User: The target is a Crp/Fnr family transcriptional regulator from Hymenobacter: MDSFRAALPVPLTPAHWQLLRAILLPVAFSKGGQVLRPGQRCDRIYFIRHGLLRHYLLHEGKEINTHFALPGTFTTDFASLASQQPTTLYLEAMEPTALWVLRRADMLGLYERAAELQAIGRGLMEQLLAQQQVRLELLLRGSAAERYRYVQLRQPELLRAVPLRQLASYLGVSRETVSRVRSV

The starting design is a 65-residue minibinder: DDDDEERRRVRRRLLILNKKMRRYLKEDDDERIREVIREFKEIGSKNPEFSMFSSRAHFYLFFIR

Co-folded model of the target and the binder:
Amino acid sequence: MDSFRAALPVPLTPAHWQLLRAILLPVAFSKGGQVLRPGQRCDRIYFIRHGLLRHYLLHEGKEINTHFALPGTFTTDFASLASQQPTTLYLEAMEPTALWVLRRADMLGLYERAAELQAIGRGLMEQLLAQQQVRLELLLRGSAAERYRYVQLRQPELLRAVPLRQLASYLGVSRETVSRVRSV
Amino acid sequence: DDDDEERRRVRRRLLILNKKMRRYLKEDDDERIREVIREFKEIGSKNPEFSMFSSRAHFYLFFIR
């Protein structure tokens, strides 16, 4: 609970916190558990308390990793959540994973009761875009060693839970390159 | 590095759009925000491996009332 509140982009009054806290649902998945599968409509947002989620899709018979969601962060299929069209993604637990779940309907009902809580959504979006900018800049300008060091310092969960092949794909380098820079 | 030129080009476009999105959010410019979201969607549909980069801006559409 403390990690969830600390991850919010704005401080909440005690009253607003109680409203938000009341709609949090605890959910857990074992390693390999599928949190979301193609054909489902995404109707919730996930906060990773512990563990790690992988986002991937199938394209021409191959898995393409699109994201790894770390503890202390929010994730979902943002396109499906917004459009209410079926997802094409898998969200999979890479290790035993504990989540807080916010259901779409509960969040919309919350806004009707306290419209000022929409500031949470705008703040979360700014946090997500800021994190995305850092990653895009790293992938455009960083060497393989710089990309690996960033993961060591800021995203150690990836090193623990993600197989070498998938980590290399995440870093935008070959498997051989990751192996080389890891051994230095 | 191991990236090809096409992937680098897509990442540059995503970075430009990401910076525009952050600016327009600060300006509260709904029309330009929605234009950026459409551009993100177009990139994601043509480039499946970058779909998560293109989809985060859709969070805006969930919170608009």

Where do they meet?

Model: The binder's first helix lies along the target helix bearing Met125, Leu129, Gln133, Leu136 and Leu140. Its third helix covers a largely hydrophobic patch around target Phe78, Leu81 and Met107. All structures and outcomes here are computed, with no experimental confirmation.

User: Is the target predicted to be bound less tightly after editing binder Asn18 to Asp and Glu49 to Pro?

Model: Yes, far less tightly. Asn18, in the first helix, hydrogen-bonds to target Gln132 and the Leu129 backbone, while loop residue Glu49 only grazes the target. Aspartate lacks asparagine's donor group and proline constrains the backbone, but with no reliable placement for this candidate, either could be responsible.

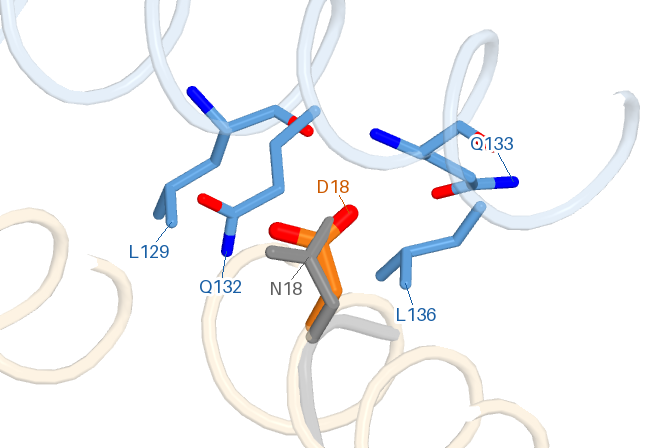
Asn18 to Asp overlaid on the earlier pose near target Leu129 and Gln132, with the old side chain gray, the new orange and target residues blue. Only one of the repeated predictions is pictured each time, with dashes for its possible hydrogen bonds; a bond that most other predictions lack is treated as absent in the text.

User: Is the candidate with Asp28 to Asn, Phe53 to Leu and Arg56 to Gln a poorer predicted binder than the best design so far?

Model: Yes, much poorer. In the third helix, Leu53 loses phenylalanine's packing on target Arg135 and Leu136, and Gln56 loses arginine's hydrogen bonds to target His67 and Gln132. The loop's salt bridge from Asp28 to target Arg122 becomes a hydrogen bond. Thinner packing plausibly contributes.

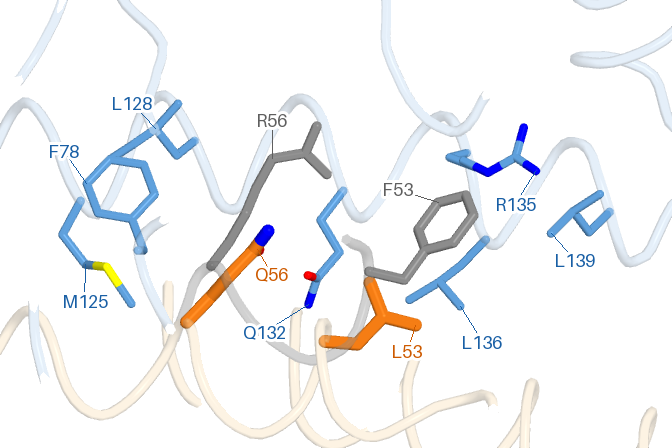
Arg56 to Gln and Phe53 to Leu near target Phe78, Gln132 and Leu136.

User: If we edit Asn18 to Gln and Met52 to Gln, do we lose predicted affinity?

Model: Yes, it falls sharply, and no dependable pose emerges. Met52, in the third helix, normally rests on target His55, Thr66, His67 and Phe78. Both Asn18 replacements accompany an uncertain pose, suggesting its short amide matters, though neither is isolated.

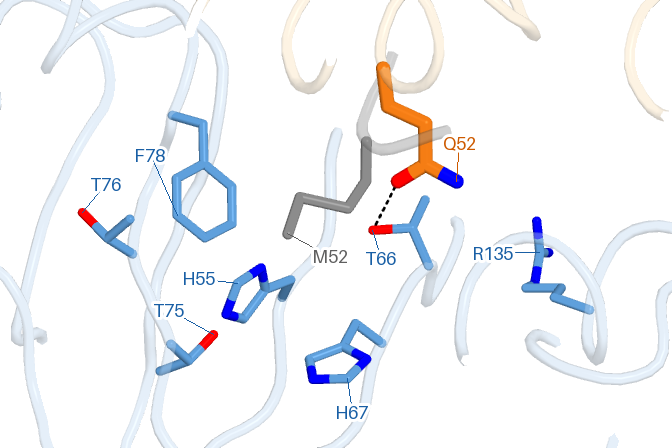
Met52 to Gln near target His55, Thr66, His67 and Phe78.

User: Describe the change in predicted affinity from Arg22 to Ser and Tyr60 to Phe.

Model: It drops steeply. Arg22, in the first helix, forms a salt bridge with target Glu126, lies across Leu129 and Ala130, and hydrogen-bonds to Gln133. Serine only brushes Leu129. Phe60 settles against target Met125, apparently without compensating.

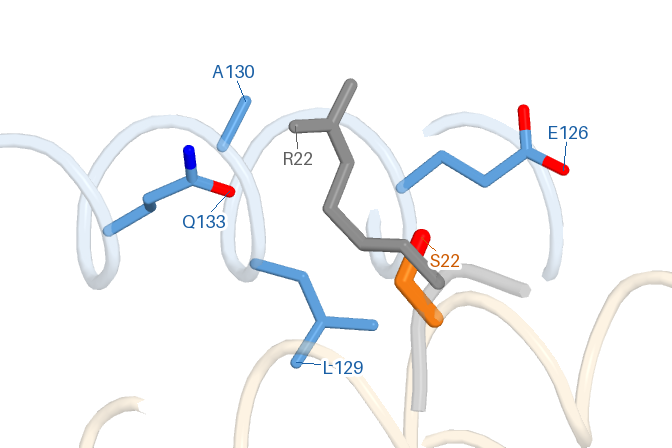
Arg22 to Ser near target Glu126, Leu129 and Gln133.

User: Will modelled binding be looser after Arg22 to His and Phe63 to His?

Model: Yes, far looser, and the binder sits differently. His22 makes no lasting contact. Phe63, late in the third helix, packs against target Met107, Tyr111 and Gly121, whereas the more polar histidine just skims Ala82. The shifted pose obscures each edit's share.

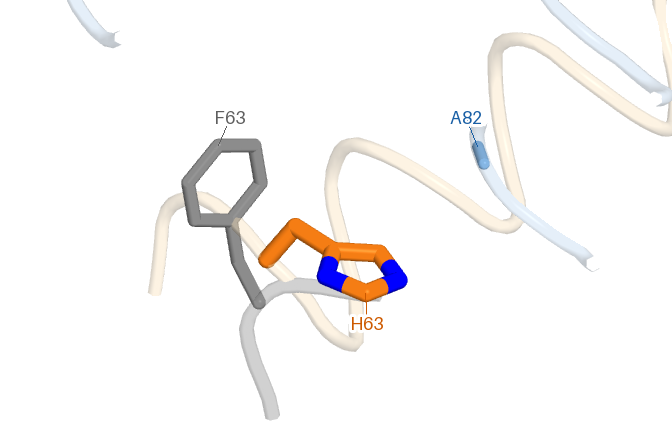
Phe63 to His near target Ala82, with the old binder overlaid on the new pose.

User: Do Arg22 to Ile, Phe63 to Met and Arg65 to Trp make a poorer predicted binder?

Model: Yes, a far poorer one. The terminal Arg65 has little contact to lose, but isoleucine cannot make Arg22's polar bonds. Without a trustworthy pose, that explanation remains tentative.

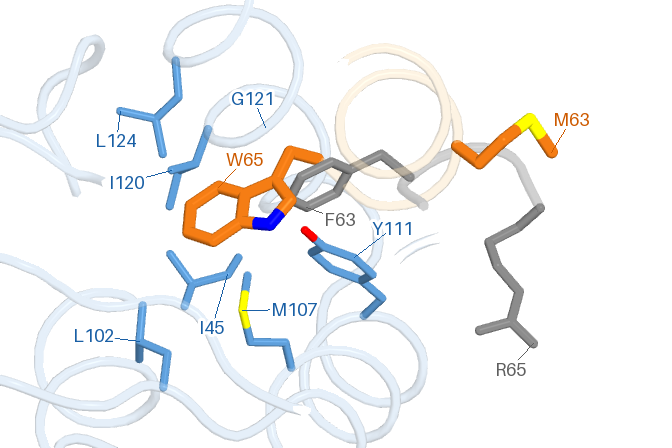
Phe63 to Met and Arg65 to Trp overlaid on the earlier pose near target Met107, Tyr111 and Gly121.

User: Do we lose predicted affinity with Leu14 to Tyr and Arg65 to Lys?

Model: Yes, a great deal. Leu14, in the first helix, nestles against target Leu136, which tyrosine hardly reaches, and binder Pro48 leaves target Leu57 and His59. Lys65 stays marginal. The bulky ring may fit poorly, despite a new salt bridge from binder Lys26 to target Glu126.

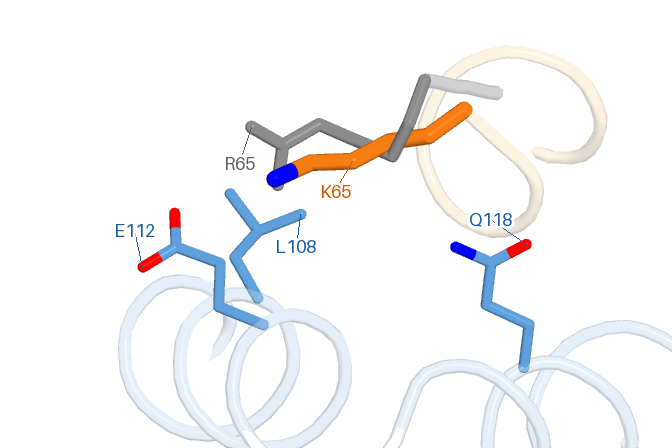
Arg65 to Lys near target Leu108 and Gln118.

User: How does predicted affinity respond to Arg11 to Leu and Phe63 to Val?

Model: It rises, making this the best design so far. Leu11, in the first helix, gives up target Leu136 but keeps Leu139 and Leu140, hydrophobic partners that suit it. Val63 leaves target Met107 and Tyr111 and sits on Gly121 and Arg122. Binder Ser55 gains hydrogen bonds to the backbone of target Phe78 and Ala79, so the third helix may seat better. Both edits carry forward, with credit unresolved.

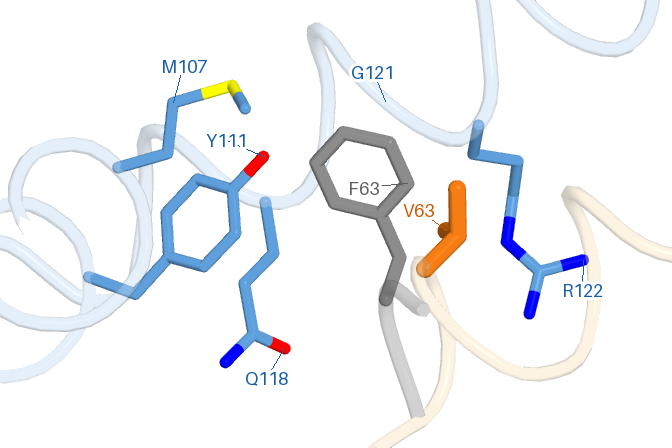
Phe63 to Val near target Met107, Tyr111, Gly121 and Arg122.

User: Is the target expected to be held less tightly after Met21 to Leu, Arg56 to Val and His58 to Gln?

Model: No, more tightly, and all three join the best design so far. Leu21, in the first helix, adds target Met125 to its Leu129 contact. Val56 gives up the hydrogen bond to target His67 but keeps Phe78, Leu128 and Gln132 and adds Leu129. Gln58, like histidine, rests on target Ala79. Better hydrophobic packing is a plausible cause.

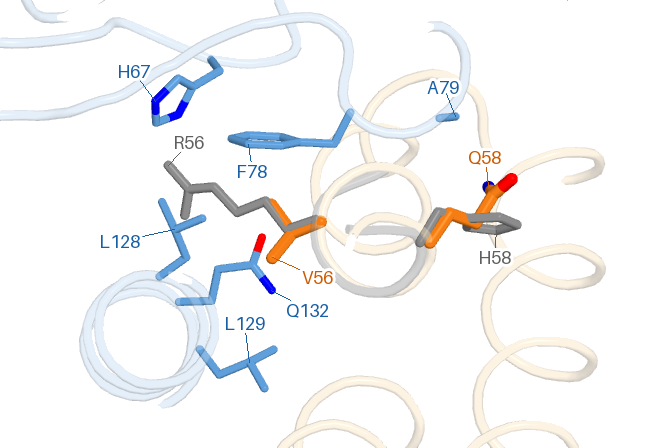
Arg56 to Val and His58 to Gln near target Phe78, Ala79, Leu128 and Leu129.

User: Is the candidate with Asp28 to Asn and Leu61 to Tyr a poorer predicted binder?

Model: No, about equivalent, so neither edit is kept. The salt bridge to target Arg122 disappears, and position 61 only skims target Ala82 either way. That bridge seems dispensable, which points to positions 53 and 56 in the earlier Asn28 candidate.

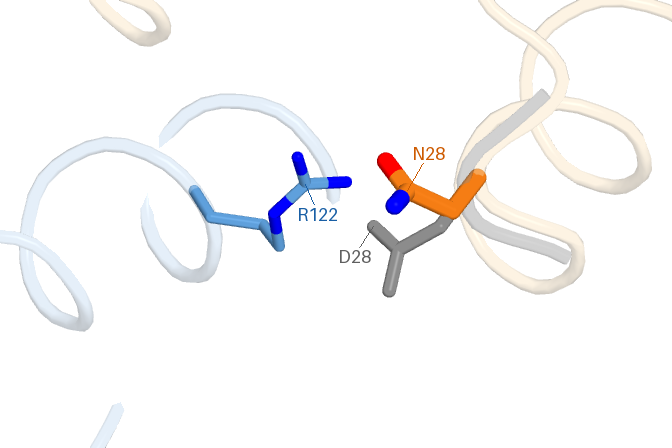
Asp28 to Asn beside target Arg122.

User: If we edit Met52 to Gln and Phe59 to Ile, do we lose predicted affinity?

Model: Yes, it falls. Phe59, in the third helix, fills a pocket of target Ile45, Phe78, Leu81, Leu124, Met125 and Leu128. Isoleucine retains only Phe78 and probably leaves the pocket underfilled. Gln52 also makes only faint contact.

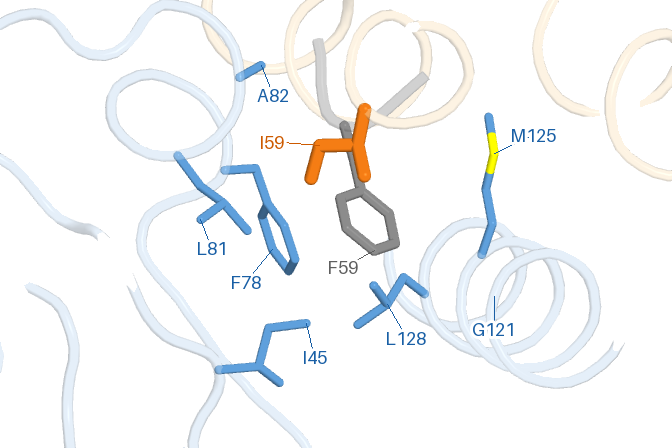
Phe59 to Ile near target Ile45, Phe78, Leu81 and Leu128.

User: Describe the change in predicted affinity from Arg8 to Gln, Asn47 to Phe and Met52 to Gln.

Model: It holds roughly steady, and the best design so far stays. Gln8, in the first helix, loses arginine's hydrogen bond to the target Leu140 backbone, but also its unfavorable closeness to target Arg147. Position 47 remains off the interface. Gln52 trades packing on target Phe78 for a hydrogen bond to His55. That tolerance casts suspicion on Gln18 and Ile59 in the earlier Gln52 candidates.

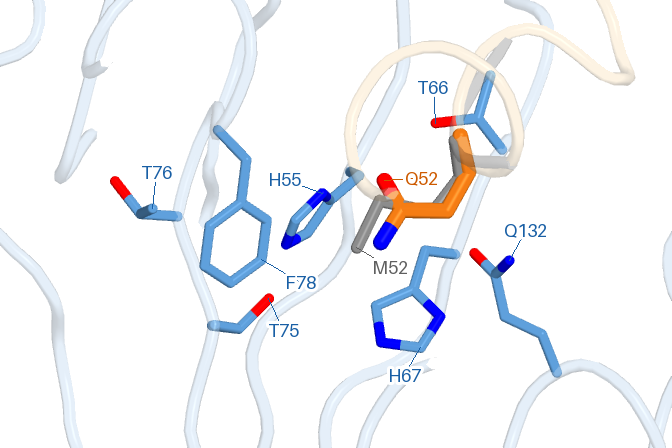
Met52 to Gln near target His55, Thr66 and His67.

User: Will modelled binding be looser after Arg12 to Lys, Met52 to Gln and Ile64 to Tyr?

Model: No, about equally tight, so nothing carries forward. Lys12 lies on target Leu140 as arginine does, and Gln52 again bonds to target His55. Unlike isoleucine, Tyr64 reaches target Arg122, while binder Asp28 loses its bridge there. These exchanges may cancel.

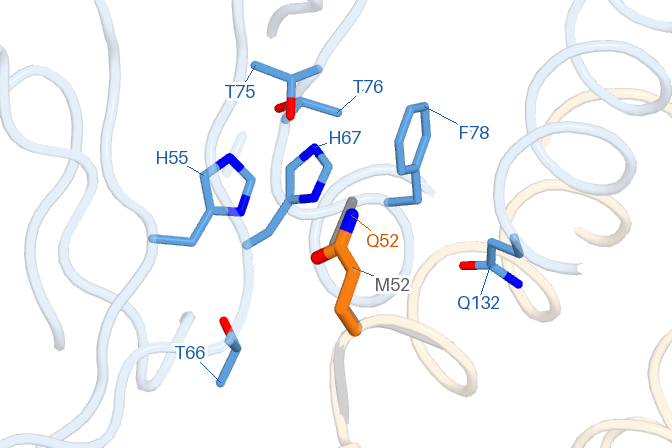
Met52 to Gln among target His55, Thr66, His67 and Phe78.

User: Do Lys19 to Arg, Leu21 to Gln and Arg22 to Lys make a poorer predicted binder?

Model: Yes, far poorer. Arg19 loosens lysine's contact with target Gln133, Gln21 loses target Met125, and Lys22 loses target Ala130 and the hydrogen bond to Gln133. Positive charge alone seems insufficient at 22, although all three edits erode this stretch.

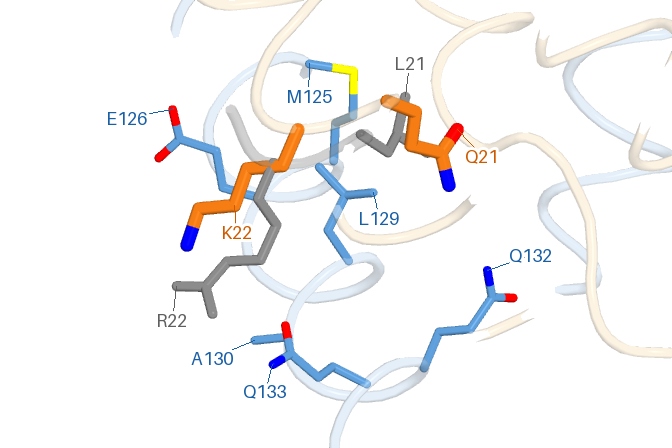
Arg22 to Lys and Leu21 to Gln near target Met125, Leu129 and Gln133.

User: Do we lose predicted affinity with Arg22 to Gly, Val56 to Arg and Gln58 to Lys?

Model: Yes, it falls. Glycine surrenders nearly all of Arg22's contacts. Arg56 hydrogen-bonds to target Gln132 but loses Phe78 and Leu129, and Lys58 moves from target Ala79 to Ser83. Lost packing probably contributes, but the contacts don't explain why this drop is milder than with other Arg22 replacements.

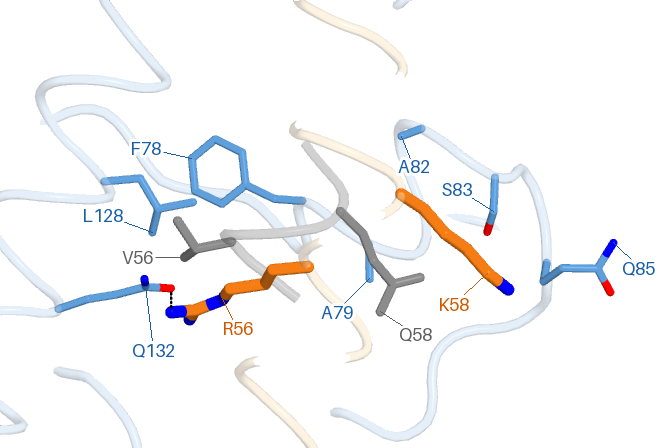
Val56 to Arg and Gln58 to Lys near target Phe78, Ser83 and Gln132.

User: How does predicted affinity respond to Arg7 to Asn, Arg8 to Phe and Ser51 to Arg?

Model: It declines. Positions 7 and 51 lose their faint contacts, and Phe8 packs on target Leu140 without the hydrogen bond. Since Gln8 also lacks that bond, it is an unlikely sole cause. Binder Pro48 slips off target Leu57 and His59, perhaps disturbed by nearby Arg51.

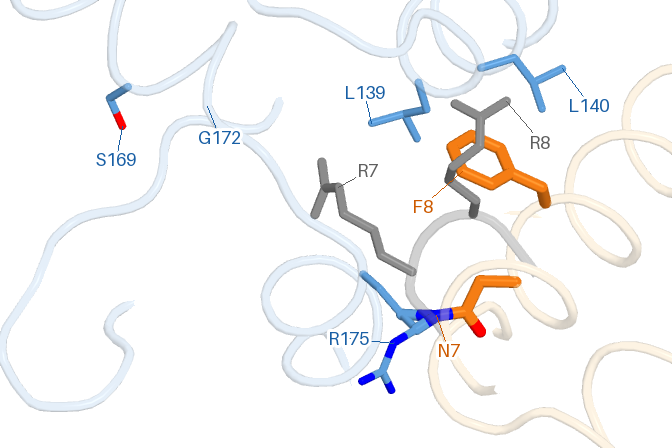
Arg8 to Phe and Arg7 to Asn near target Leu140 and Gly172.

User: Is the target expected to be held less tightly after Arg8 to Lys, Lys26 to Asn and Arg65 to Tyr?

Model: No, about as tightly, and the edits are not kept. Lys8 only grazes target Leu140, and position 26 has no stable contact either way. Tyr65 keeps target Leu108, shedding Arg65's hydrogen bonds to Ala82 and Gln118 along with its likely repulsion from Arg104. Those effects may balance.

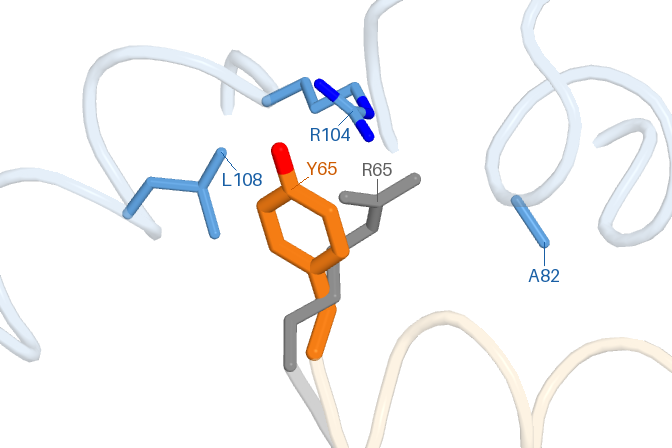
Arg65 to Tyr near target Ala82, Arg104 and Leu108.

User: Which design is best overall, and what does this target want?

Model: The best predicted binder carries Leu11, Leu21, Val56, Gln58 and Val63: DDDDEERRRVLRRLLILNKKLRRYLKEDDDERIREVIREFKEIGSKNPEFSMFSSVAQFYLFVIR

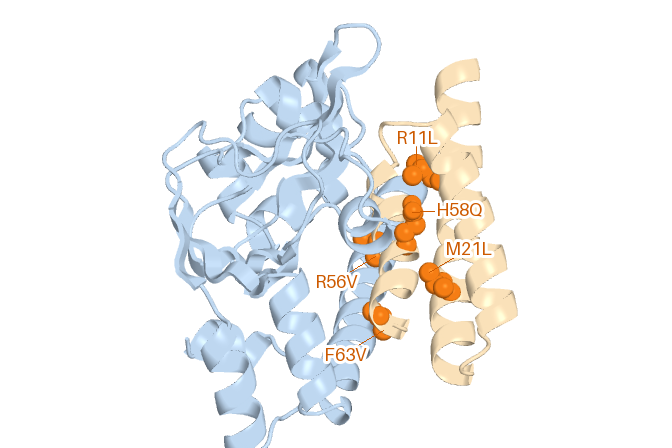
The final complex, with the target pale blue, the binder pale orange and side chains that differ from the start as orange spheres.

The predictions favor leucines at binder positions 11, 14, 15 and 21 along the target's hydrophobic helix face, with Asn18 bonding to target Gln132 and Arg22 to Gln133. In the third helix, they favor phenylalanine at 53 against target Leu136 and at 59 in the pocket, with compact valines at 56 and 63. Binder Phe62, never varied, covers target Leu81 and Met107, and Ser55 bonds to the loop around target Asp77.

Binder positions 8, 12, 28, 52 and 65 tolerate some substitutions. The predictions argue against replacing Asn18 or Arg22, shrinking Phe53 or Phe59, enlarging Leu14, or putting polar glutamine at 21 or 56. Because edits always come in groups, each preference is an inference.